Fitting a minibinder to the helices of a bacterial kinase

Consider a helical surface where leucines, valines and a tryptophan lie close to acidic and basic side chains. A binder has to cover the greasy parts without stranding a charge away from water or a partner. That was the problem posed by this site on a serine/threonine protein kinase from Coriobacteriales.

The target sequence was: MDPFLSQVAVTAVTSAVSIAVGWAMGGIKGAAKERAQAKAESDRSREEARKEAAQDRETTHQILKTLLYCRLADMHRRYVVDGVPCTPADKQEAEEVFREYHDVLGGNGSGTALYKEIMAAHVA

The starting binder, a 70-residue design with two helices at the interface, was: DRERRERKQRVLRAATDFVLEKAFEYRRAAEEAERSGDPEAAERRRRRARRRLIGALIVLLLVIAVLSHS

Modelled complex:
Amino acid sequence: MDPFLSQVAVTAVTSAVSIAVGWAMGGIKGAAKERAQAKAESDRSREEARKEAAQDRETTHQILKTLLYCRLADMHRRYVVDGVPCTPADKQEAEEVFREYHDVLGGNGSGTALYKEIMAAHVA
Amino acid sequence: DRERRERKQRVLRAATDFVLEKAFEYRRAAEEAERSGDPEAAERRRRRARRRLIGALIVLLLVIAVLSHS
């Protein structure tokens, strides 16, 4: 196993998990508090719910982007570093992952470099 | 060796696929909650999907910890 790629994948996933756990604990706490106070502070609770929903979307966006980057890095390790033959179906999977990462989620150029190398890999 | 490495990869891929599935499910539930004509049901779906995503992330963290020790 390539220690460099494995370390990068673990670090990225660990960071995404840490962010998601912090977001989830804050969201759980906020949801419980909002339910307990809803009848007394409905307008304030409504505003807080809208802010929480926007935060949830941003957090989910970052989780997906990080995990898709990790998927690209794993595919890069397999097909580029380890030299496992890459089939046309494997290339299509990489394209679908990259499209979601880059075009939908706005992922940066590091994932683009990984994708380009995967697409240049030997076709079985 | 190669067989052990392949097994670790399969486990890690399965765990990340599970998290990806729950994250996409949560994103869809959040989008429907914004658009829904039934906001109570949409909000319940969003909270349920969030709990599932949290559970998946905890499982993934445990898998990473186990694989990092081997």

Every structure and every effect on binding described here came from computation, not experiment. Each round edited the best binder so far, which we will call the parent.

Round one combined R27E, E34Y and L60I, and the predicted verdict was detrimental. In the parent, the binder's Arg27 and Glu34 formed salt bridges with the target's Glu100 and Arg57, while its Leu60 lay against the target's Val13 and Val17. The variant could not be placed reliably. Reversing one charge and removing another plausibly hurt, but no single edit could be blamed.

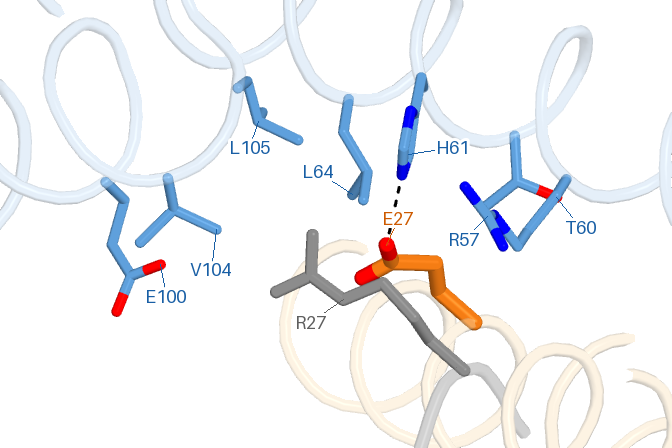
R27E near the target's Leu64 and Glu100, with the old side chain gray, the new one orange and target residues blue, as in all the close-ups. Here and below, any dashes link polar atoms that lie close in one sampled model; the discussion ignores those that don't recur across predictions.

In round two, E34D, R50D and L60I together loosened the modelled hold. The binder's Arg50 had rested on the target's Trp23 and paired with Asp56, so an aspartate there might have met repulsion, and the shorter acid at position 34 might have fallen short of the target's Arg57. With no trustworthy model of the complex, these remained guesses.

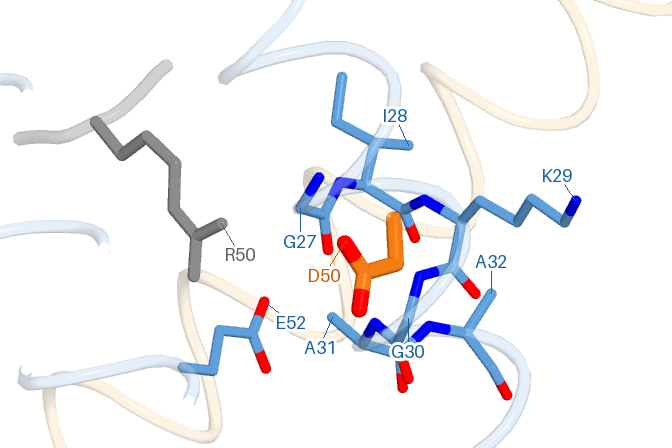
R50D, with the variant laid onto the parent's pose, near the target's Gly27, Ala31 and Glu52.

When Q9M was introduced in round three, predicted binding improved. On the first helix, the binder's Gln9 had hydrogen-bonded to the target's Asp74 and leaned on Arg77. Methionine only grazed Asp74, the binder shifted, and its Tyr26 left the target's Trp23. Those losses did not explain the gain, though a flexible nonpolar side chain may have suited the new position. Met9 was carried forward.

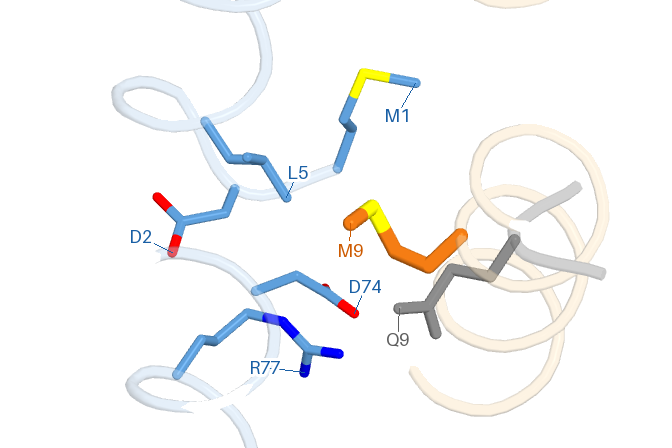
Q9M beside the target's Leu5, Asp74 and Arg77.

Round four tried R50K, on the second helix, and the computed effect was beneficial. Like arginine, lysine touched the target's Trp23 and formed salt bridges with Glu52 and Asp56, but it also nestled against Asp56. The binder shifted again, bringing its Leu20 onto the target's Leu64 and its Leu57 onto the target's Ala20. Perhaps the slimmer cation let the helices settle better. Lys50 joined the parent.

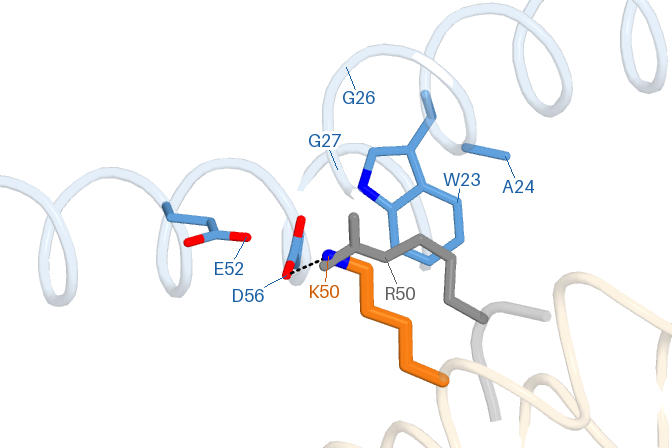
R50K among the target's Trp23, Glu52 and Asp56.

R46V, in round five, left the predicted grip looser. The binder's Arg46 had formed a salt bridge with the target's Asp56, whereas the short, uncharged valine found no lasting partner. The binder's Arg13 also came near the like charge of the target's Arg78. The simplest inference was that this acidic patch favored a long, positive side chain at position 46.

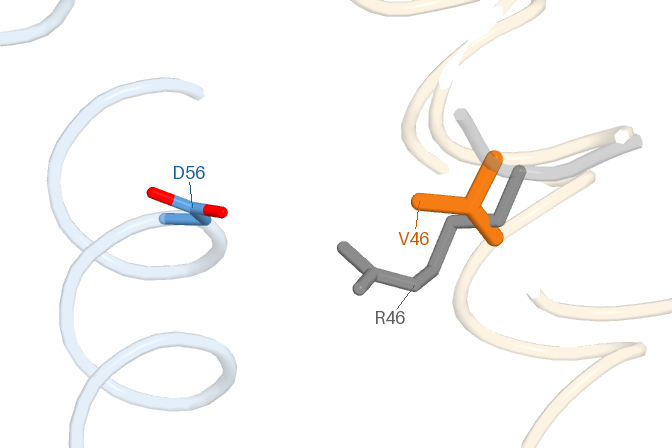
R46V and the target's Asp56.

With R5E in round six, modelled binding weakened. The binder's Arg5 had made no steady contact, but glutamate put a negative charge near the target's Asp2, and the binder's Leu20 lost the target's Leu64. Repulsion was a likely cause, a reminder that a residue can feel the target's charges without touching them.

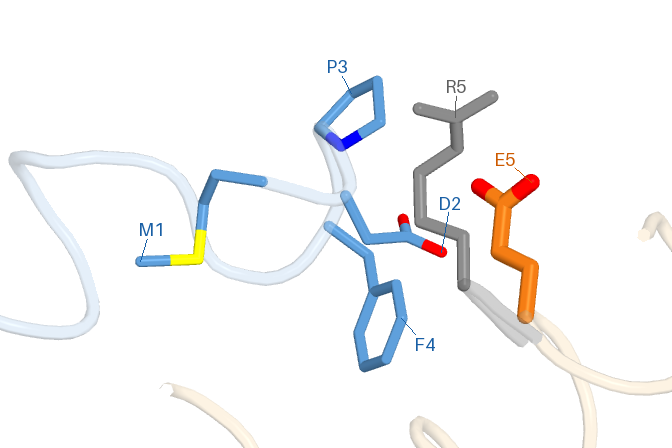
R5E near the target's Met1, Asp2 and Phe4.

Round seven tested L12I, which was predicted to be detrimental. The binder's Leu12 had no regular partner, and isoleucine gained one in the target's Leu5. Elsewhere, however, the binder's Leu20, Leu57 and Leu61 came away from the target's Leu64, Ala20 and Val17, respectively, and its Arg13 approached the target's Arg78. The local gain seemed to cost packing across the wider interface.

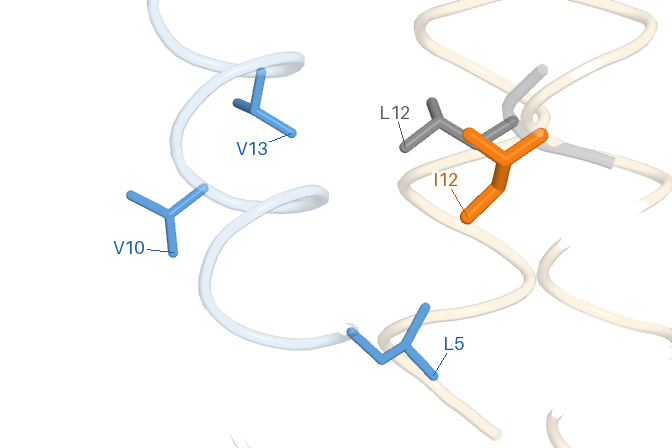
L12I beside the target's Leu5, Val10 and Val13.

In round eight, R27N left the computed hold far looser. The binder's Arg27 had done double duty, lying against the target's Leu64 while pairing its charged tip with Glu100. Asparagine, short and neutral, did neither and touched the target's Thr60 instead. That suggested a need for reach, charge or both.

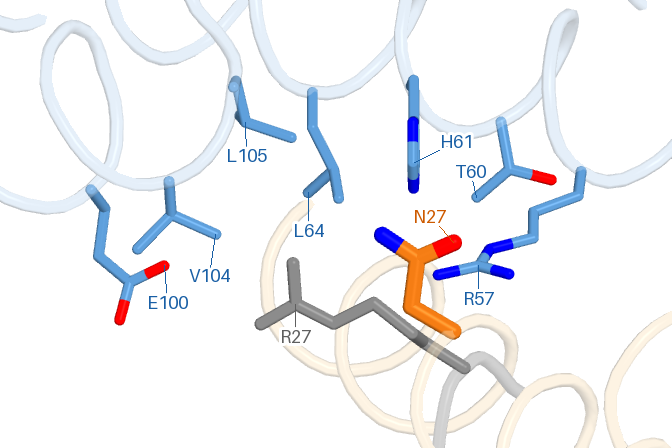
R27N among the target's Thr60, Leu64 and Glu100.

When K8R, F24E and Y26D went in together in round nine, predicted binding fell sharply. The binder's Lys8 had no steady partner, but its Phe24 covered the target's Leu64 and Glu100, and its Tyr26 lay against Asp56 and Thr60. No dependable arrangement emerged for the variant. Replacing aromatic rings with acids beside the target's own acids was the probable trouble, although the edits were not separated.

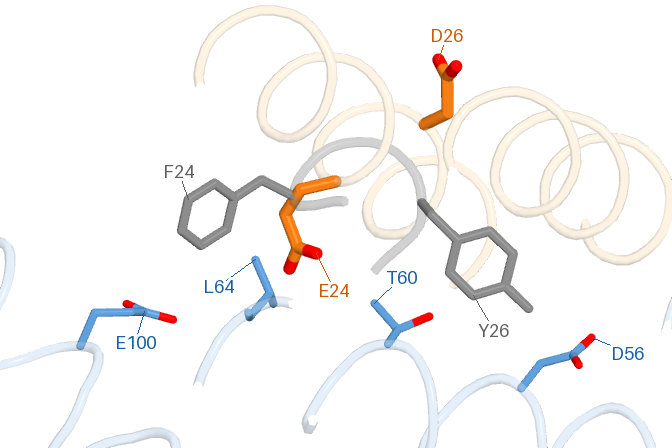
Y26D and F24E, with the variant laid onto the parent's pose, near the target's Asp56, Thr60, Leu64 and Glu100.

Round ten tried R27Q, and the predicted verdict was strongly detrimental. Glutamine is longer than asparagine, but it could not replace the salt bridge from the binder's Arg27 to the target's Glu100, and the complex could not be modelled with certainty. Every replacement tried here had removed the positive charge, which pointed to that charge, carried on a long side chain, as the important feature.

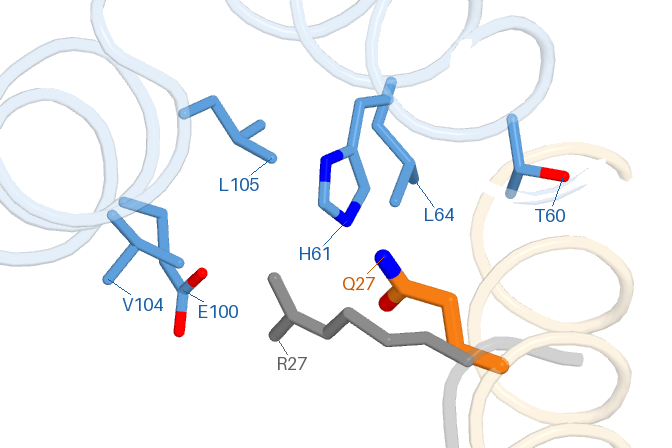
R27Q near the target's Leu64, Glu100 and Val104.

In round eleven, V19A, K50H and L61A tightened the modelled hold. The binder's Ala19 still touched the target's Leu67, His50 kept Trp23 but gave up the salt bridges to Glu52 and Asp56, and Ala61 only brushed Val17. As the binder shifted, its Met9 met the target's Arg77, and its Arg13 traded the target's Glu93 for Asp74 while nearing Arg78. The binder's Leu20 lost the target's Leu64. Smaller side chains may have allowed a better overall fit, but the credit belonged to the set, and all three edits were kept.

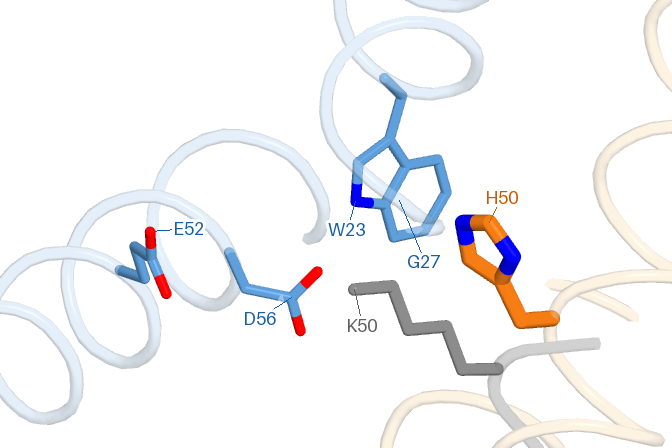
K50H beside the target's Trp23, Glu52 and Asp56.

When R46Y entered in round twelve, predicted binding became much weaker. In this parent, the binder's Arg46 had no steady contact. Tyrosine gained a hydrogen bond to the target's Asp56, while the binder's Arg5 lost a salt bridge with the target's Asp82. As with valine, removing positive charge near an acidic patch may have mattered, though the contacts hardly explained so large a drop.

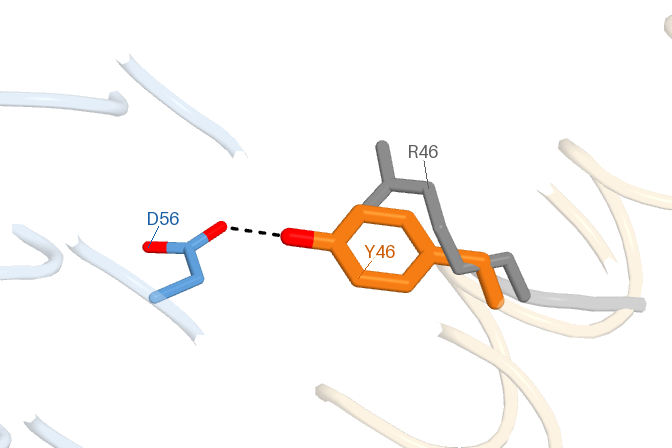
R46Y and the target's Asp56.

Round thirteen combined T16I, Y26F and R46Y, with a detrimental computed effect. The binder's Ile16 skimmed the target's Leu67 and Cys70, as threonine had, and also Arg71. Its Phe26 stayed on the target's Trp23 and Thr60 but, lacking a hydroxyl, lost the hydrogen bond to Asp56, while its Tyr46 made one. Since R46Y alone had fared worse still, the other two edits could not be judged harmful.

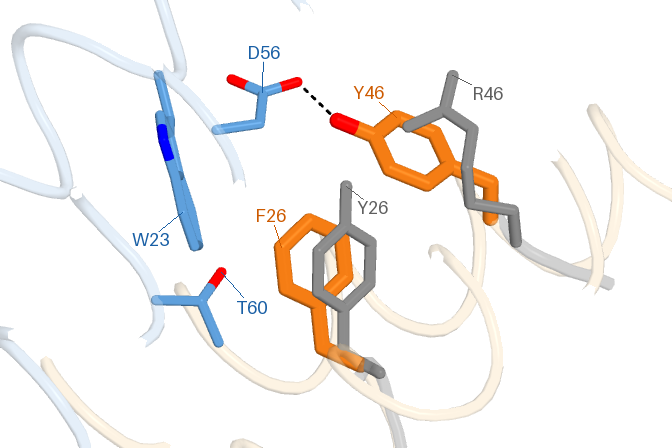
Y26F and R46Y near the target's Trp23, Asp56 and Thr60.

L20Y, L57M and L60Y, in round fourteen, made the predicted grip far looser. The binder's Leu20 had fitted against the target's Leu67 and Leu68, its Leu57 against Ile63, and its Leu60 lightly against Leu67. The variant's placement was too uncertain to read. Tyrosines may have crowded this aliphatic surface or buried their hydroxyls without partners.

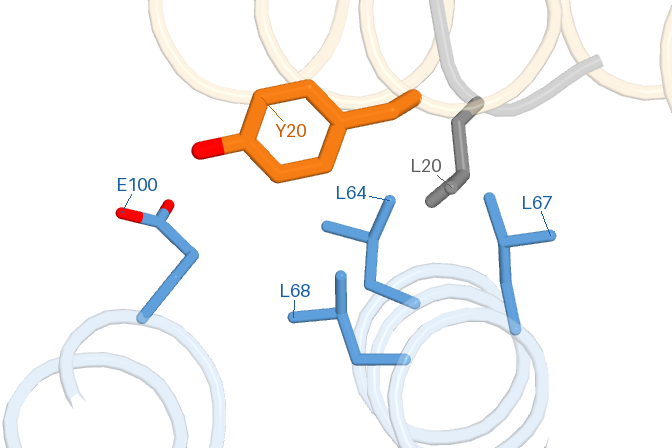
L20Y among the target's Leu64, Leu67, Leu68 and Glu100.

When A30I, R46Y and H50K were introduced in round fifteen, modelled binding weakened. The binder's Ile30 reached the target's Asp56 and Arg57, where alanine had no steady contact. Its Lys50 kept Trp23 and restored the salt bridges to Glu52 and Asp56, and its Tyr46 again hydrogen-bonded to Asp56. These gains did not account for the result, and the earlier rounds made the loss of the binder's Arg46 the main suspect.

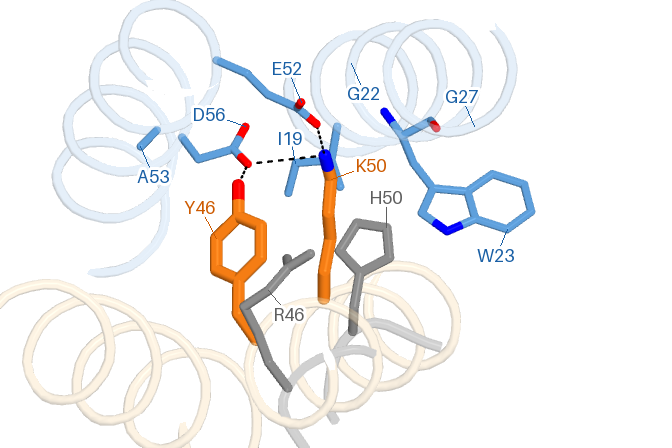
H50K and R46Y near the target's Trp23, Glu52 and Asp56.

Round sixteen combined A30I, H50K and L60R, and the predicted verdict was beneficial. The binder's Ile30 and Lys50 made the same contacts as in the previous round, this time with Arg46 in place. Its Arg60 lay against the target's Leu67, which leucine had only grazed, presumably using the hydrocarbon part of its chain. The binder's Thr16 settled onto the target's Leu67 and Arg71, although its Glu43 neared the target's Glu52. No edit's share was isolated, and all three passed into the parent.

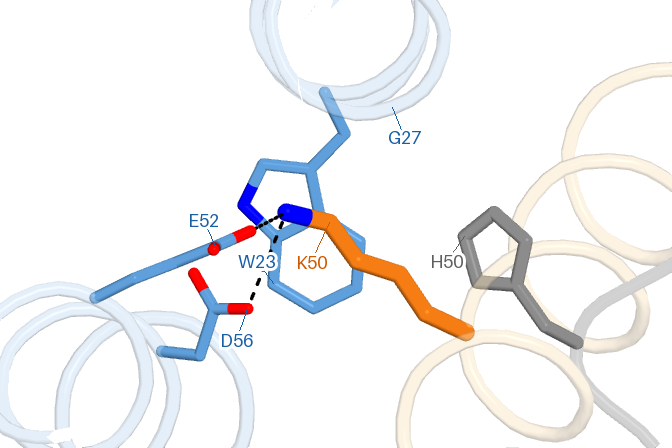
H50K beside the target's Trp23, Glu52 and Asp56.

In round seventeen, E43N left the computed hold about as it was. The binder's Glu43 had sat near the target's Glu34 and Glu52. Asparagine removed that like-charge encounter and lightly touched the target's Ala49, but the binder's Arg46 no longer lay against the target's Glu52. The effects may have cancelled, or both were small, and the parent stayed.

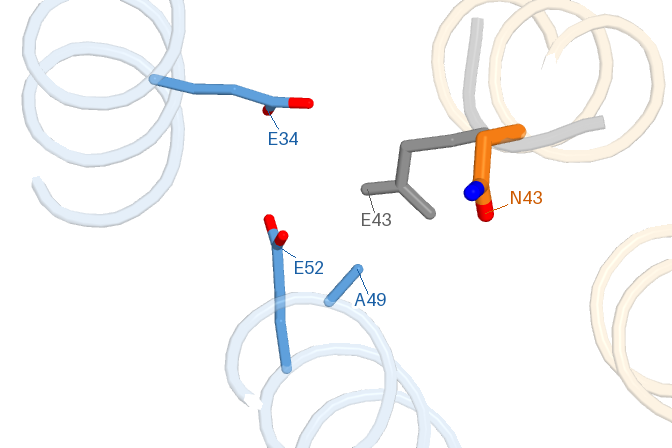
E43N near the target's Glu34, Ala49 and Glu52.

With A23F, E40K and R47I in round eighteen, predicted binding was greatly weakened. The binder's Ala23 had sat against the target's Leu64, its Glu40 had no lasting partner, and its Arg47 paired with the target's Glu34. The model offered no credible placement for the variant. A ring forced into an alanine's space, a lost salt bridge, or both could have been responsible.

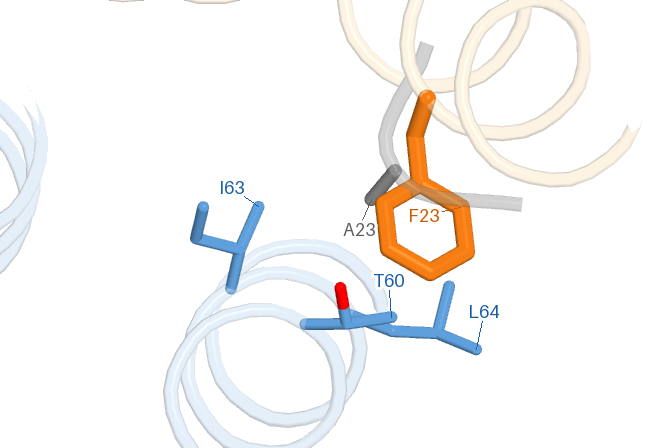
A23F beside the target's Thr60, Ile63 and Leu64.

Round nineteen tested I64L, and the predicted effect was inconsequential. The binder's Ile64 had rested on the target's Ala9 and Val13, whereas leucine only brushed Val13. This spot apparently tolerated either shape of aliphatic side chain, and isoleucine was retained.

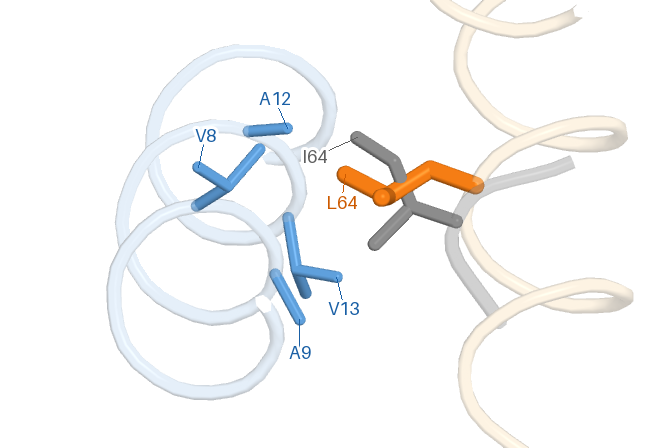
I64L near the target's Ala9, Ala12 and Val13.

The best design overall was therefore the one from round sixteen, carrying Q9M, V19A, A30I, R50K, L60R and L61A. It was predicted to bind far better than the starting design, with a confidently modelled interface.

Its sequence was: DRERRERKMRVLRAATDFALEKAFEYRRAIEEAERSGDPEAAERRRRRAKRRLIGALIVRALVIAVLSHS

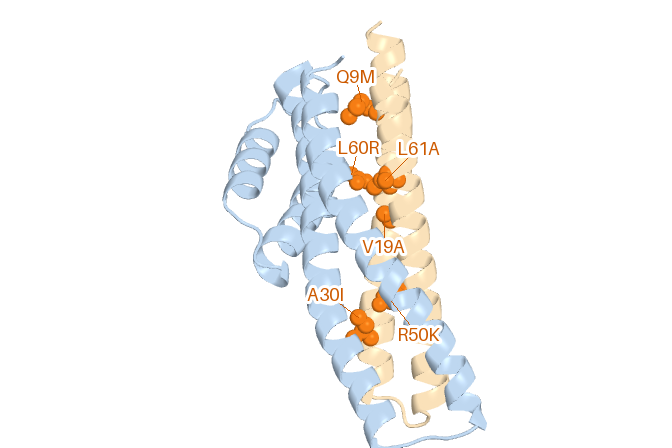
The whole final complex, with the target pale blue, the binder pale orange and the side chains that differ from the start shown as orange spheres.

So what did this target want? The predictions favored a nonpolar middle with well-matched charges around it. The binder's Ala19, Leu20, Ala23, Phe24 and Leu57 covered the target's Ile63, Leu64, Leu67 and Leu68, while its Tyr26, Leu53 and Ile54 gathered around Trp23. Methionine was preferred to glutamine at binder position 9. The alanines at 19 and 61, Ile30 and Arg60 had support only as parts of combinations.

Among the charges, the clearest predicted preferences were for the binder's Arg27, facing the target's Leu64 and Glu100, and its Arg46, near Glu52 and Asp56. Lysine did better than arginine at binder position 50, although histidine also served in one improved combination. The binder's Asp17, Glu34 and Arg47 supplied further salt bridges, to the target's Arg71, Arg57 and Glu34, respectively.

The predictions argued against neutral residues at binder positions 27 and 46, an acid at 5 and isoleucine at 12. Less directly, they argued against acids at 24, 26, 27 and 50, and against bulky rings at 20, 23 and 60. They favored keeping the whole interface seated over adding a local contact at the expense of others.